# Reading a minibinder's interface with a halobacterial ANTAR protein

The starting design is an 83-residue minibinder that lays a helix and two strands against its target, an ANTAR domain-containing protein from Halobacteria.

Target: MDKSHILTEIVPEIVEDYEGERTDDGDVPVRAVKTILIDEHGLSEQEAHDVFQHVSGPNGIDVEVTASGGVYIHG

Starting design: MSVRERLVELYYIAQSALRDLMRRLESDVDYYVVANLRRFYIFVLDPDGKVVAAMDIPLGWTEEELRRRIRELYEELKRKLAQ

Computed backbone of the complex, before any changes:
């Protein structure tokens, strides 16, 4: 699994293109992104879970799961 | 030890403790650790994507305090899911 490619290219495109139901705060649900990663990009359930388990910061990867259960991409 | 080194240390402790405890649940919940220089917290989602538990992690916590608080979070989840 190329986690960097998934986080920097694939996940942002999923979020940008998403047309389904959003969270109450208007975000793309993390469970929806994980489902797309499994169904369309060949990840296992564990791999999709692991995509969203990382330390991020000024020099880190810019994708975050919010407390509302959405995916936020830092600009 | 720098703030970032402390954050990474607590992050891996939290991930290990959560993984061990969440395997014991017979429920389809997801958990996440959010760790960066501005935010450090845990949250748990039910299958519908709603938050069922959450906890902030101050960088001043010891390993013992973090493990104890994560167990408390787990016990809260058990009570909610057992209803």
């Amino acid at each position: 699994m190329d986690k960097s490619h998934i986080l920097t290219e694939i996940v942002p495109e999923i979020v940008e293109d998403y047309e389904g139901e959003r969270t109450d705060d208007g975000d793309v649900p993390v469970r929806a992104v994980k489902t797309i990663l499994i169904d369309e990009h060949g990840l296992s359930e564990q791999e999709a879970h692991d995509v969203f388990q990382h330390v991020s910061g000024p020099n880190g990867i810019d994708v975050e799961v919010t407390a509302s259960g959405g995916v936020y991409i830092h600009g | 030890m720098s703030v970032r080194e402390r954050l990474v240390e607590l992050y891996y402790i939290a991930q290990s403790a959560l993984r061990d405890l969440m395997r014991r649940l017979e429920s389809d919940v997801d958990y996440y650790v959010v760790a960066n220089l501005r935010r450090f917290y845990i949250f748990v989602l039910d299958p519908d994507g709603k938050v069922v538990a959450a906890m902030d992690i101050p960088l001043g916590w010891t390993e013992e305090e973090l493990r104890r608080r994560i167990r408390e979070l787990y016990e809260e989840l058990k009570r909610k899911l057992a209803q």

Every structure and binding change here is a computer prediction, not a laboratory observation.

The binder's first helix and first strand meet the target's Q53–P58 loop, while its second strand lies across the target's E64–G69 stretch. Binder Y32 nestles among the target's V30, F52 and V65, and binder D30 forms salt bridges with the target's R31 and K34. All substitutions are in the binder, and each variant is built on the current lead.

## 1. Y11R, Y32M, V34E, F43N

Q: Y11 grips the target's loop, Y32 its F52 patch, V34 its E64, and F43 its V65–A67. True or false: with these replaced, predicted binding falls below the starting design's.

A: True, it is weaker, with no reliable placement on the target. Losing three aromatic rings probably costs packing, and the new glutamate may repel the target's E64.

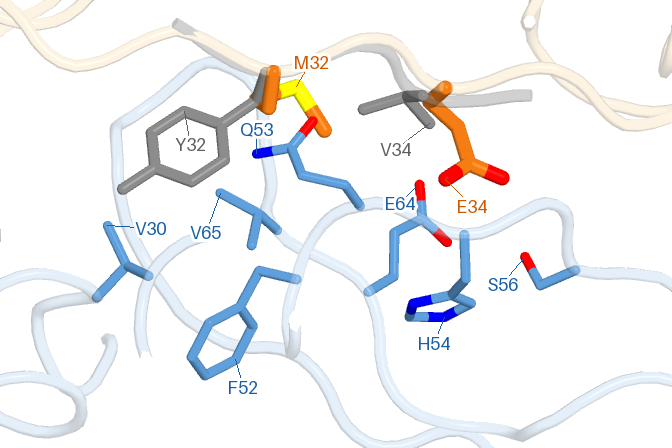
Y32M and V34E overlaid on the earlier pose near target F52, E64 and V65, with old side chains gray, new ones orange and target residues blue. Only one of the repeated predictions is pictured each time, with dashes for its possible hydrogen bonds; the discussion ignores those that don't recur across predictions.

## 2. A35V, R39E, L45V, L59K

Q: A35 pairs backbones with the target's S56, R39 forms a salt bridge with its E64, L45 touches its G69, and L59 has no regular partner. Do these substitutions improve predicted recognition?

A: No, it worsens, and the binder's position becomes uncertain. Reversing the charge beside the target's E64 is a plausible cause.

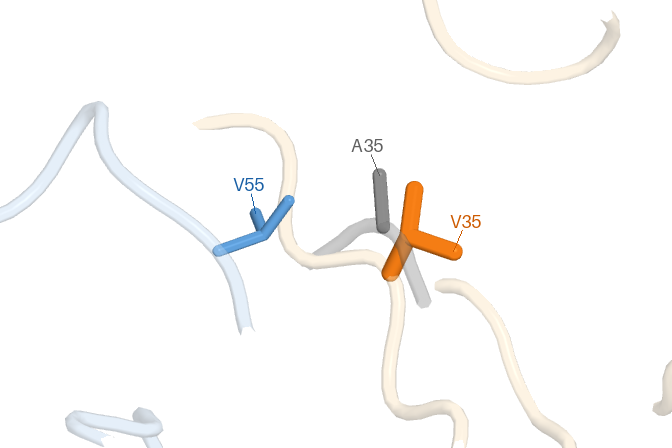
A35V beside target V55.

## 3. V34A, A35S, N36L, F43R

Q: V34 rests on the target's E64, A35 and N36 meet its S56, and F43 covers its V65–A67. Is predicted binding impaired by these substitutions?

A: Not at all; it is enhanced, and this becomes the current lead. R43 keeps the packing while adding a salt bridge to the target's E64 and a hydrogen bond to its V65 backbone. S35 pairs with the target's H54 and S56 backbones, L36 lies against its D62 and E64, and A34 grazes its F52 and H54. Closer strand pairing and complementary charge may share the credit.

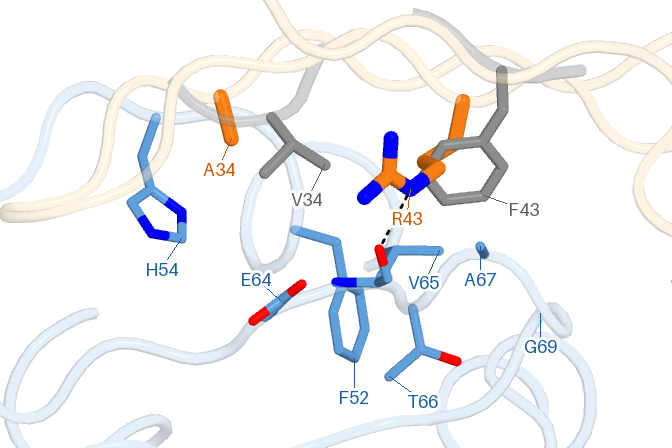
F43R and V34A with target F52, H54 and E64–A67.

## 4. M22F, V33A, L37G

Q: Helix residue M22 has no regular partner, V33 bonds through its backbone to the target's Q53 and H54, and L37 does so to its S56. Does this variant enhance predicted binding?

A: Yes, greatly, and it takes over as the current lead. Yet F22 stays off the target, A33 retains only the bond to target Q53, and G37 just brushes target S56. Binder Q15 regains a hydrogen bond to target Q53, but the contacts hardly explain so large a gain. Smaller residues may let the strand settle.

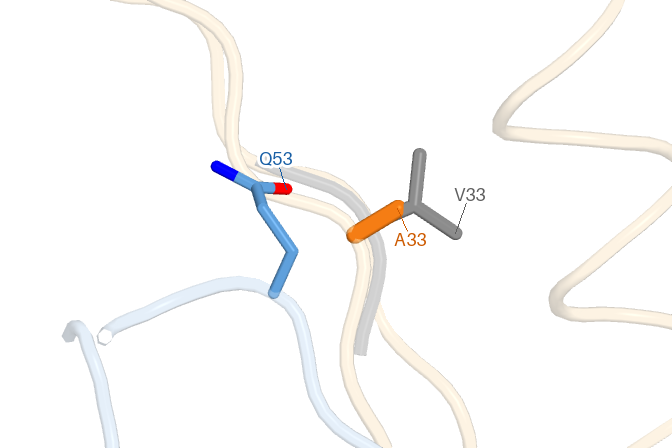
V33A beside target Q53.

## 5. V8H, R43E, V51I

Q: V8 grazes the target's V55, R43 pairs with its E64, and V51 touches its A67 and S68. Are these substitutions positive, negative or null for predicted affinity?

A: Strongly negative, most likely, with no dependable pose. E43 would face the target's E64 with like charge, turning attraction into repulsion.

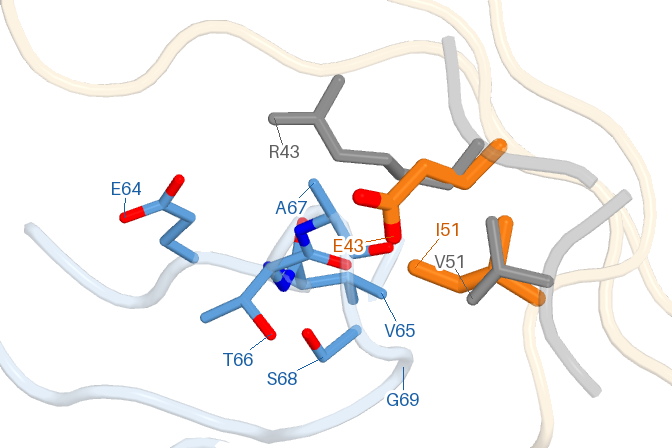
R43E and V51I overlaid on the earlier pose along target E64–G69.

## 6. Q15L, Y31F, Y41F, R43P

Q: Q15 and Y31 hydrogen-bond to the target's Q53, while Y41 and R43 engage its E64 and V65. True or false: this variant is predicted to bind less well than the current lead.

A: True, far less well, and its placement is unresolved. Several polar groups disappear, and a proline at 43 may distort the strand.

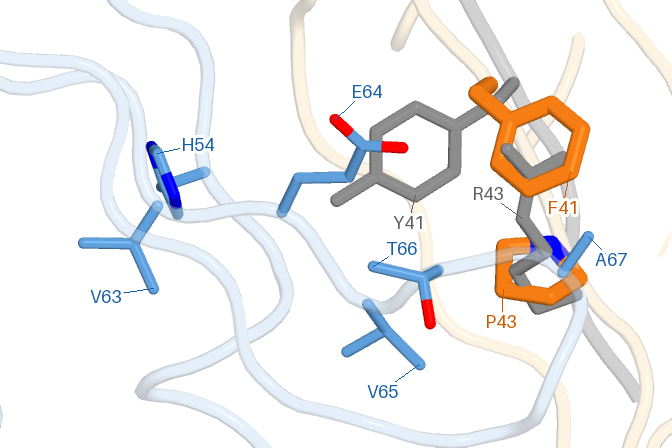
R43P and Y41F with target V63–A67.

## 7. A17V, D20E, F40I, L45P

Q: A17 and D20 in the helix and F40 in the second strand lack regular partners; L45 skims the target's V30 and R31. Do these substitutions improve predicted recognition?

A: Yes, it improves, and all four enter the current lead. P45 sits on the target's G69, I40 brushes its V55, and V17 and E20 remain uninvolved. Binder V3 and R4 now reach target P58 and G57, although binder D30 loses its salt bridge to target R31. The helix perhaps seats better.

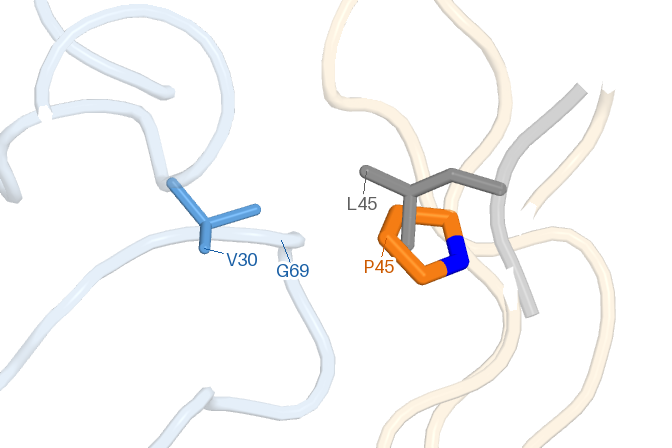
L45P with target V30 and G69.

## 8. A34V, L36N, P47I

Q: A34 rests on the target's H54, L36 lies on its E64 and H74, and P47 bonds through its backbone to its R31. Do these substitutions impair predicted binding?

A: Yes, severely; no convincing complex emerges. The starting design accommodated both V34 and N36, so they may simply suit the revised interface less well, or the loop may need its proline.

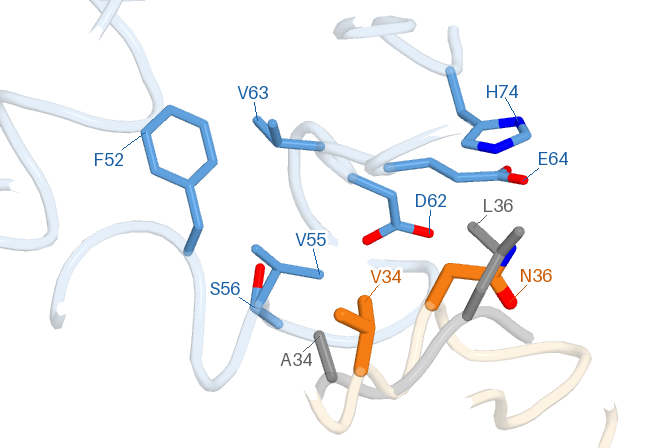
L36N and A34V with target F52, E64 and H74.

## 9. D30S, A33W, Y41F, P47D

Q: D30 forms a salt bridge with the target's K34; A33, Y41 and P47 hydrogen-bond to its Q53 and H54, V65, and R31, respectively. Does this variant enhance predicted binding?

A: No, it sharply reduces it and leaves the pose in doubt. Tryptophan may crowd the paired backbones, while a charge and a hydroxyl are lost from their contact sites.

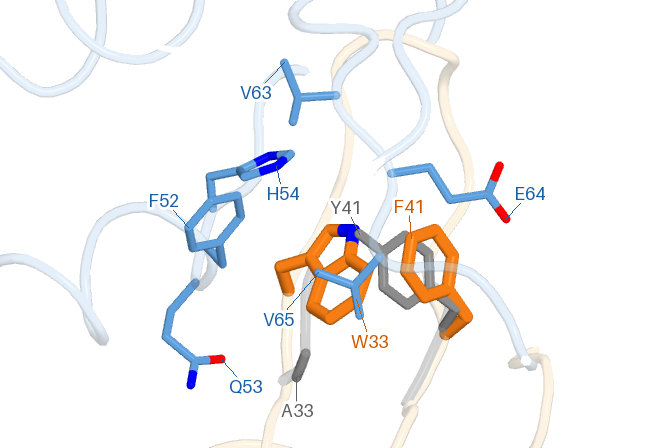
A33W and Y41F overlaid on the earlier pose near target Q53, H54 and V65.

## 10. Y31F, R43Q, K50Y

Q: Y31's backbone bonds to the target's H49 and Q53, R43 pairs with its E64, and loop residue K50 has no regular partner. Positive, negative or null for predicted affinity?

A: Very negative, most likely, without a trustworthy pose. Phenylalanine could keep those backbone bonds, so suspicion falls on neutral Q43, which cannot form the salt bridge.

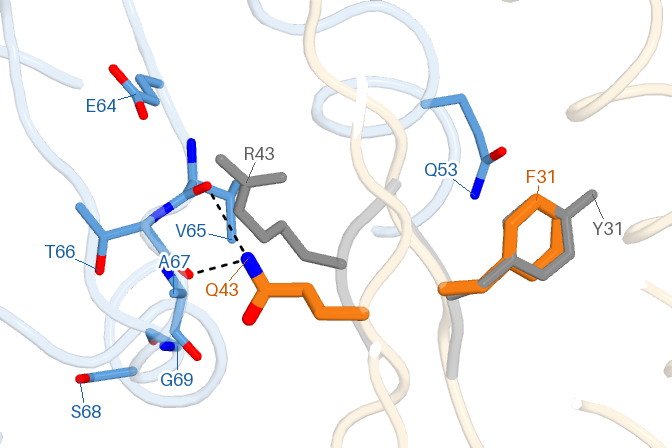
R43Q and Y31F with target Q53 and E64–A67.

## 11. D30T, L36I, P47K, D48A

Q: D30 pairs with the target's K34, L36 covers its E64 and H74, and P47 and D48 adjoin its R31. True or false: these substitutions weaken predicted binding.

A: True, by a wide margin, and the binder finds no clear seat. Removing two acids and adding a lysine probably suits this basic patch poorly.

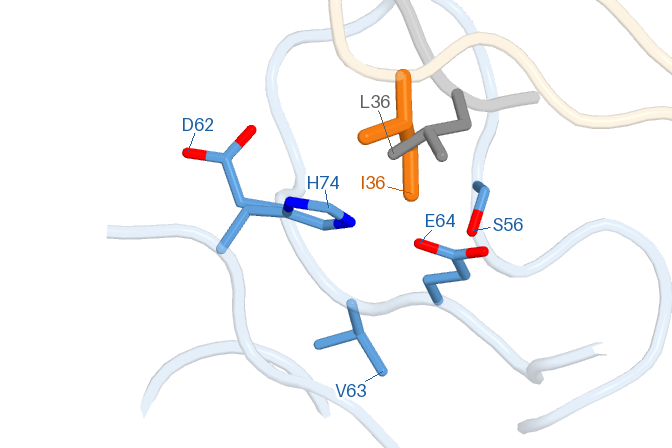
L36I with target E64 and H74.

## 12. R4N, A34L, R38S, P45A

Q: R4 touches the target's G57, A34 its H54, and P45 its G69, while R38 skims its P58. Does this variant improve predicted recognition?

A: No, it worsens greatly, with no credible docking. Leucine may be too bulky beside the target's H54, though the other substitutions could cost packing too.

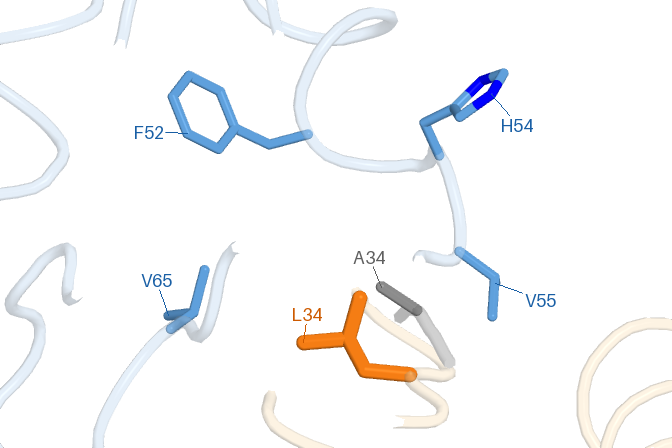
A34L with target F52, H54 and V55.

## 13. Q15K, Y31P, A34V, S35L

Q: Q15 and Y31 bond to the target's Q53, while A34 and S35 follow its H54–S56. Is predicted binding impaired?

A: Yes, heavily, and the arrangement is uncertain. Leucine lacks serine's hydrogen-bonding hydroxyl, and proline could reshape the loop leading into the strand.

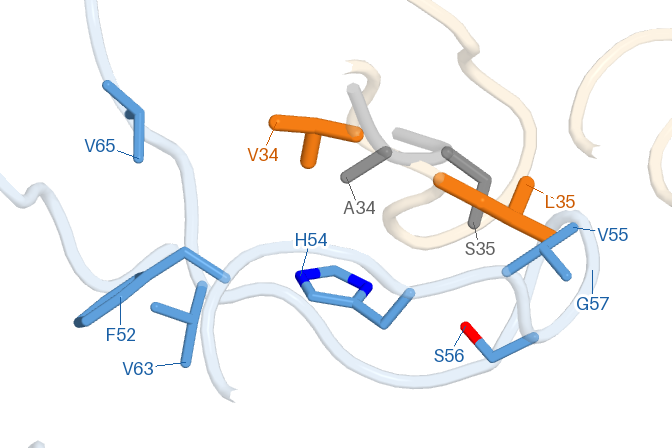
S35L and A34V overlaid on the earlier pose along target H54–S56.

## 14. Y11H, L36Q, R43K

Q: Y11 packs along the target's Q53–V55 and bonds to its backbone, L36 covers its E64 and H74, and R43 spans its E64–A67. Does this variant enhance predicted binding?

A: No, it reduces it. H11 loses the hydrogen bonds, and Q36 touches only target H74. K43 preserves the salt bridge and backbone bond but leaves target T66 and A67, suggesting that charge is only part of arginine's contribution.

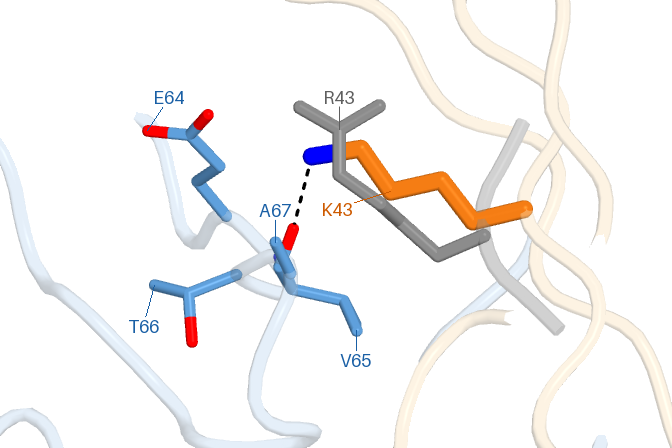
R43K with target E64–A67.

## 15. A33E, S35T, L36H

Q: A33 and S35 pair with the target's Q53–S56 backbone, and L36 rests on its E64 and H74. Positive, negative or null for predicted affinity?

A: Strongly negative, most likely; no pose is well supported. Added charge and branching may disturb this closely fitted strand.

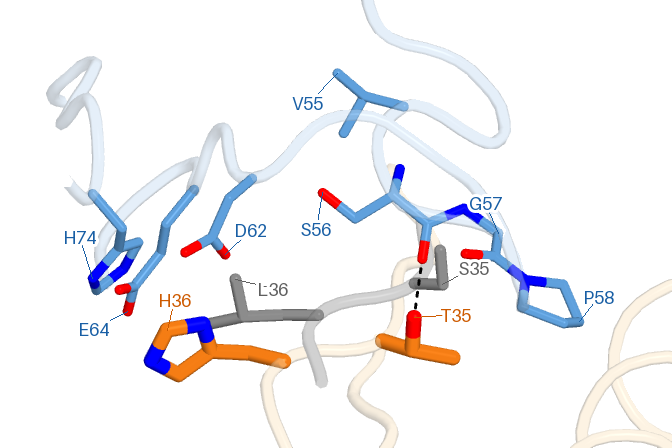
S35T and L36H with target V55, S56, E64 and H74.

## 16. L7I, Y32R, S35Y, R43A

Q: L7 lies on the target's G57 and P58, Y32 fills its F52 patch, S35 bonds to its S56, and R43 pairs with its E64. True or false: this variant is predicted to bind less well.

A: True, far less well, with no settled placement. Arginine probably suits a greasy patch bordered by target K34 poorly, and A43 cannot reach as arginine does.

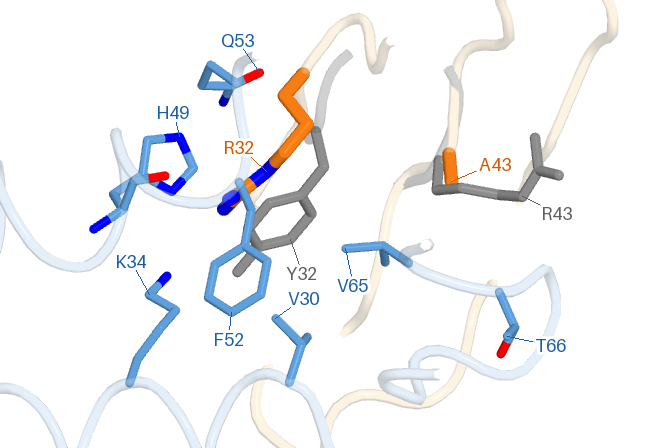
Y32R and R43A overlaid on the earlier pose near target K34, F52 and V65.

## 17. R4K, F22I, A34V, P47I

Q: R4 touches the target's G57, A34 its H54, and P47 its R31; F22 has no regular partner. Do these substitutions improve predicted recognition?

A: No, it worsens markedly, and the pose is unreliable. A34V and P47I also occur together in variant 8, making both suspects without separating them.

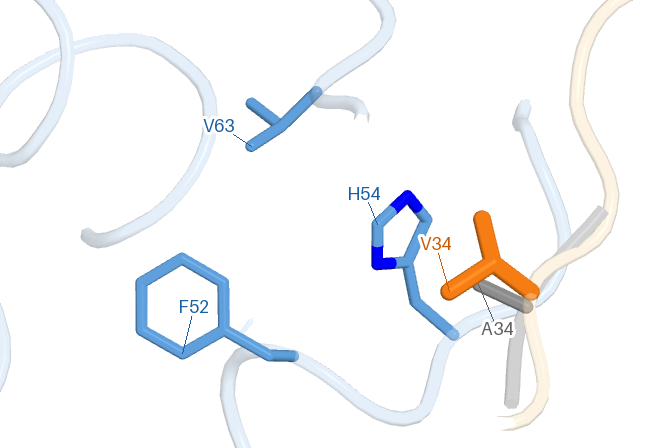
A34V with target F52, H54 and V63.

## 18. R4K, Y32T, D48E, V51I

Q: R4 meets the target's G57, D48 grazes its R31, and V51 touches its A67. Y32 contacts its V30, H49, F52 and V65 and hydrogen-bonds to its K34. Is predicted binding impaired?

A: Yes, greatly. T32 reaches only target F52 and V65, and binder R43 loses its salt bridge. K4 and E48 make glancing contacts, while I51 spreads over target A67–G69. Losing tyrosine's ring and reach probably outweighs that extra packing.

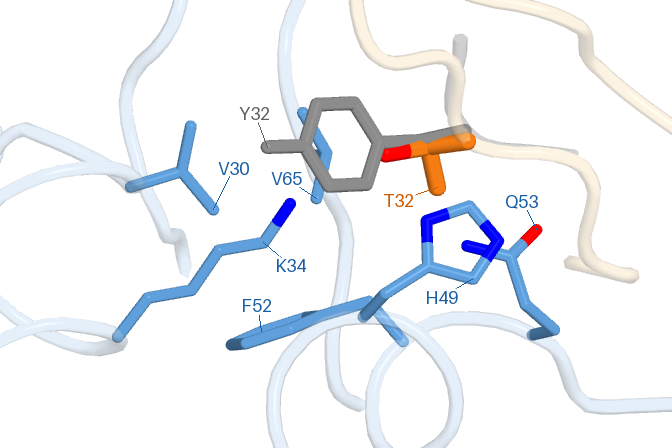
Y32T with target V30, K34, H49, F52 and V65.

## What the predictions favor

The best design is variant 7, which also carries the substitutions of variants 3 and 4 and is predicted to bind far better than the start.

Final design: MSVRERLVELYYIAQSVLRELFRRLESDVDYYAASLGRRIYIRVPDPDGKVVAAMDIPLGWTEEELRRRIRELYEELKRKLAQ

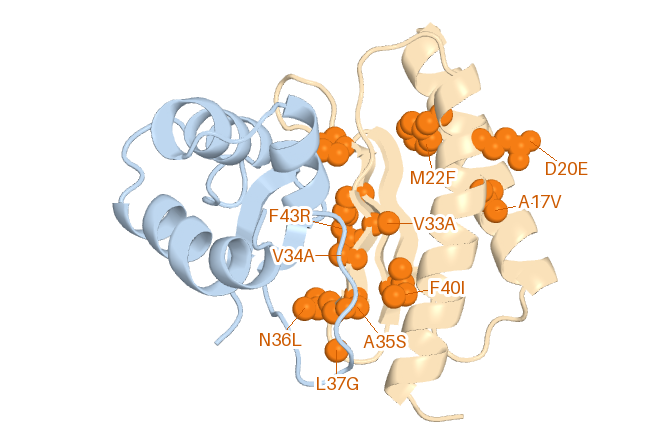
The final complex, with the target pale blue, the binder pale orange and side chains that differ from the start as orange spheres.

Because substitutions come in groups, individual preferences remain inferences. The predictions favor tyrosine at binder position 32 for the target's V30/F52/V65 patch, and arginine at 43 to pair with target E64 and cover V65–A67. Small residues at binder positions 33–35 suit backbone pairing with the target's Q53–S56 loop, followed by leucine at 36 and glycine at 37. Binder Y11 and Y41 combine packing with hydrogen bonds to the target's backbone, binder D30 complements target K34, and prolines at 45 and 47 accompany the best result.

The predictions disfavor bulk at binder positions 33–35, loss of the ring at 32, acids facing target E64, and added positive charge near target R31 and K34.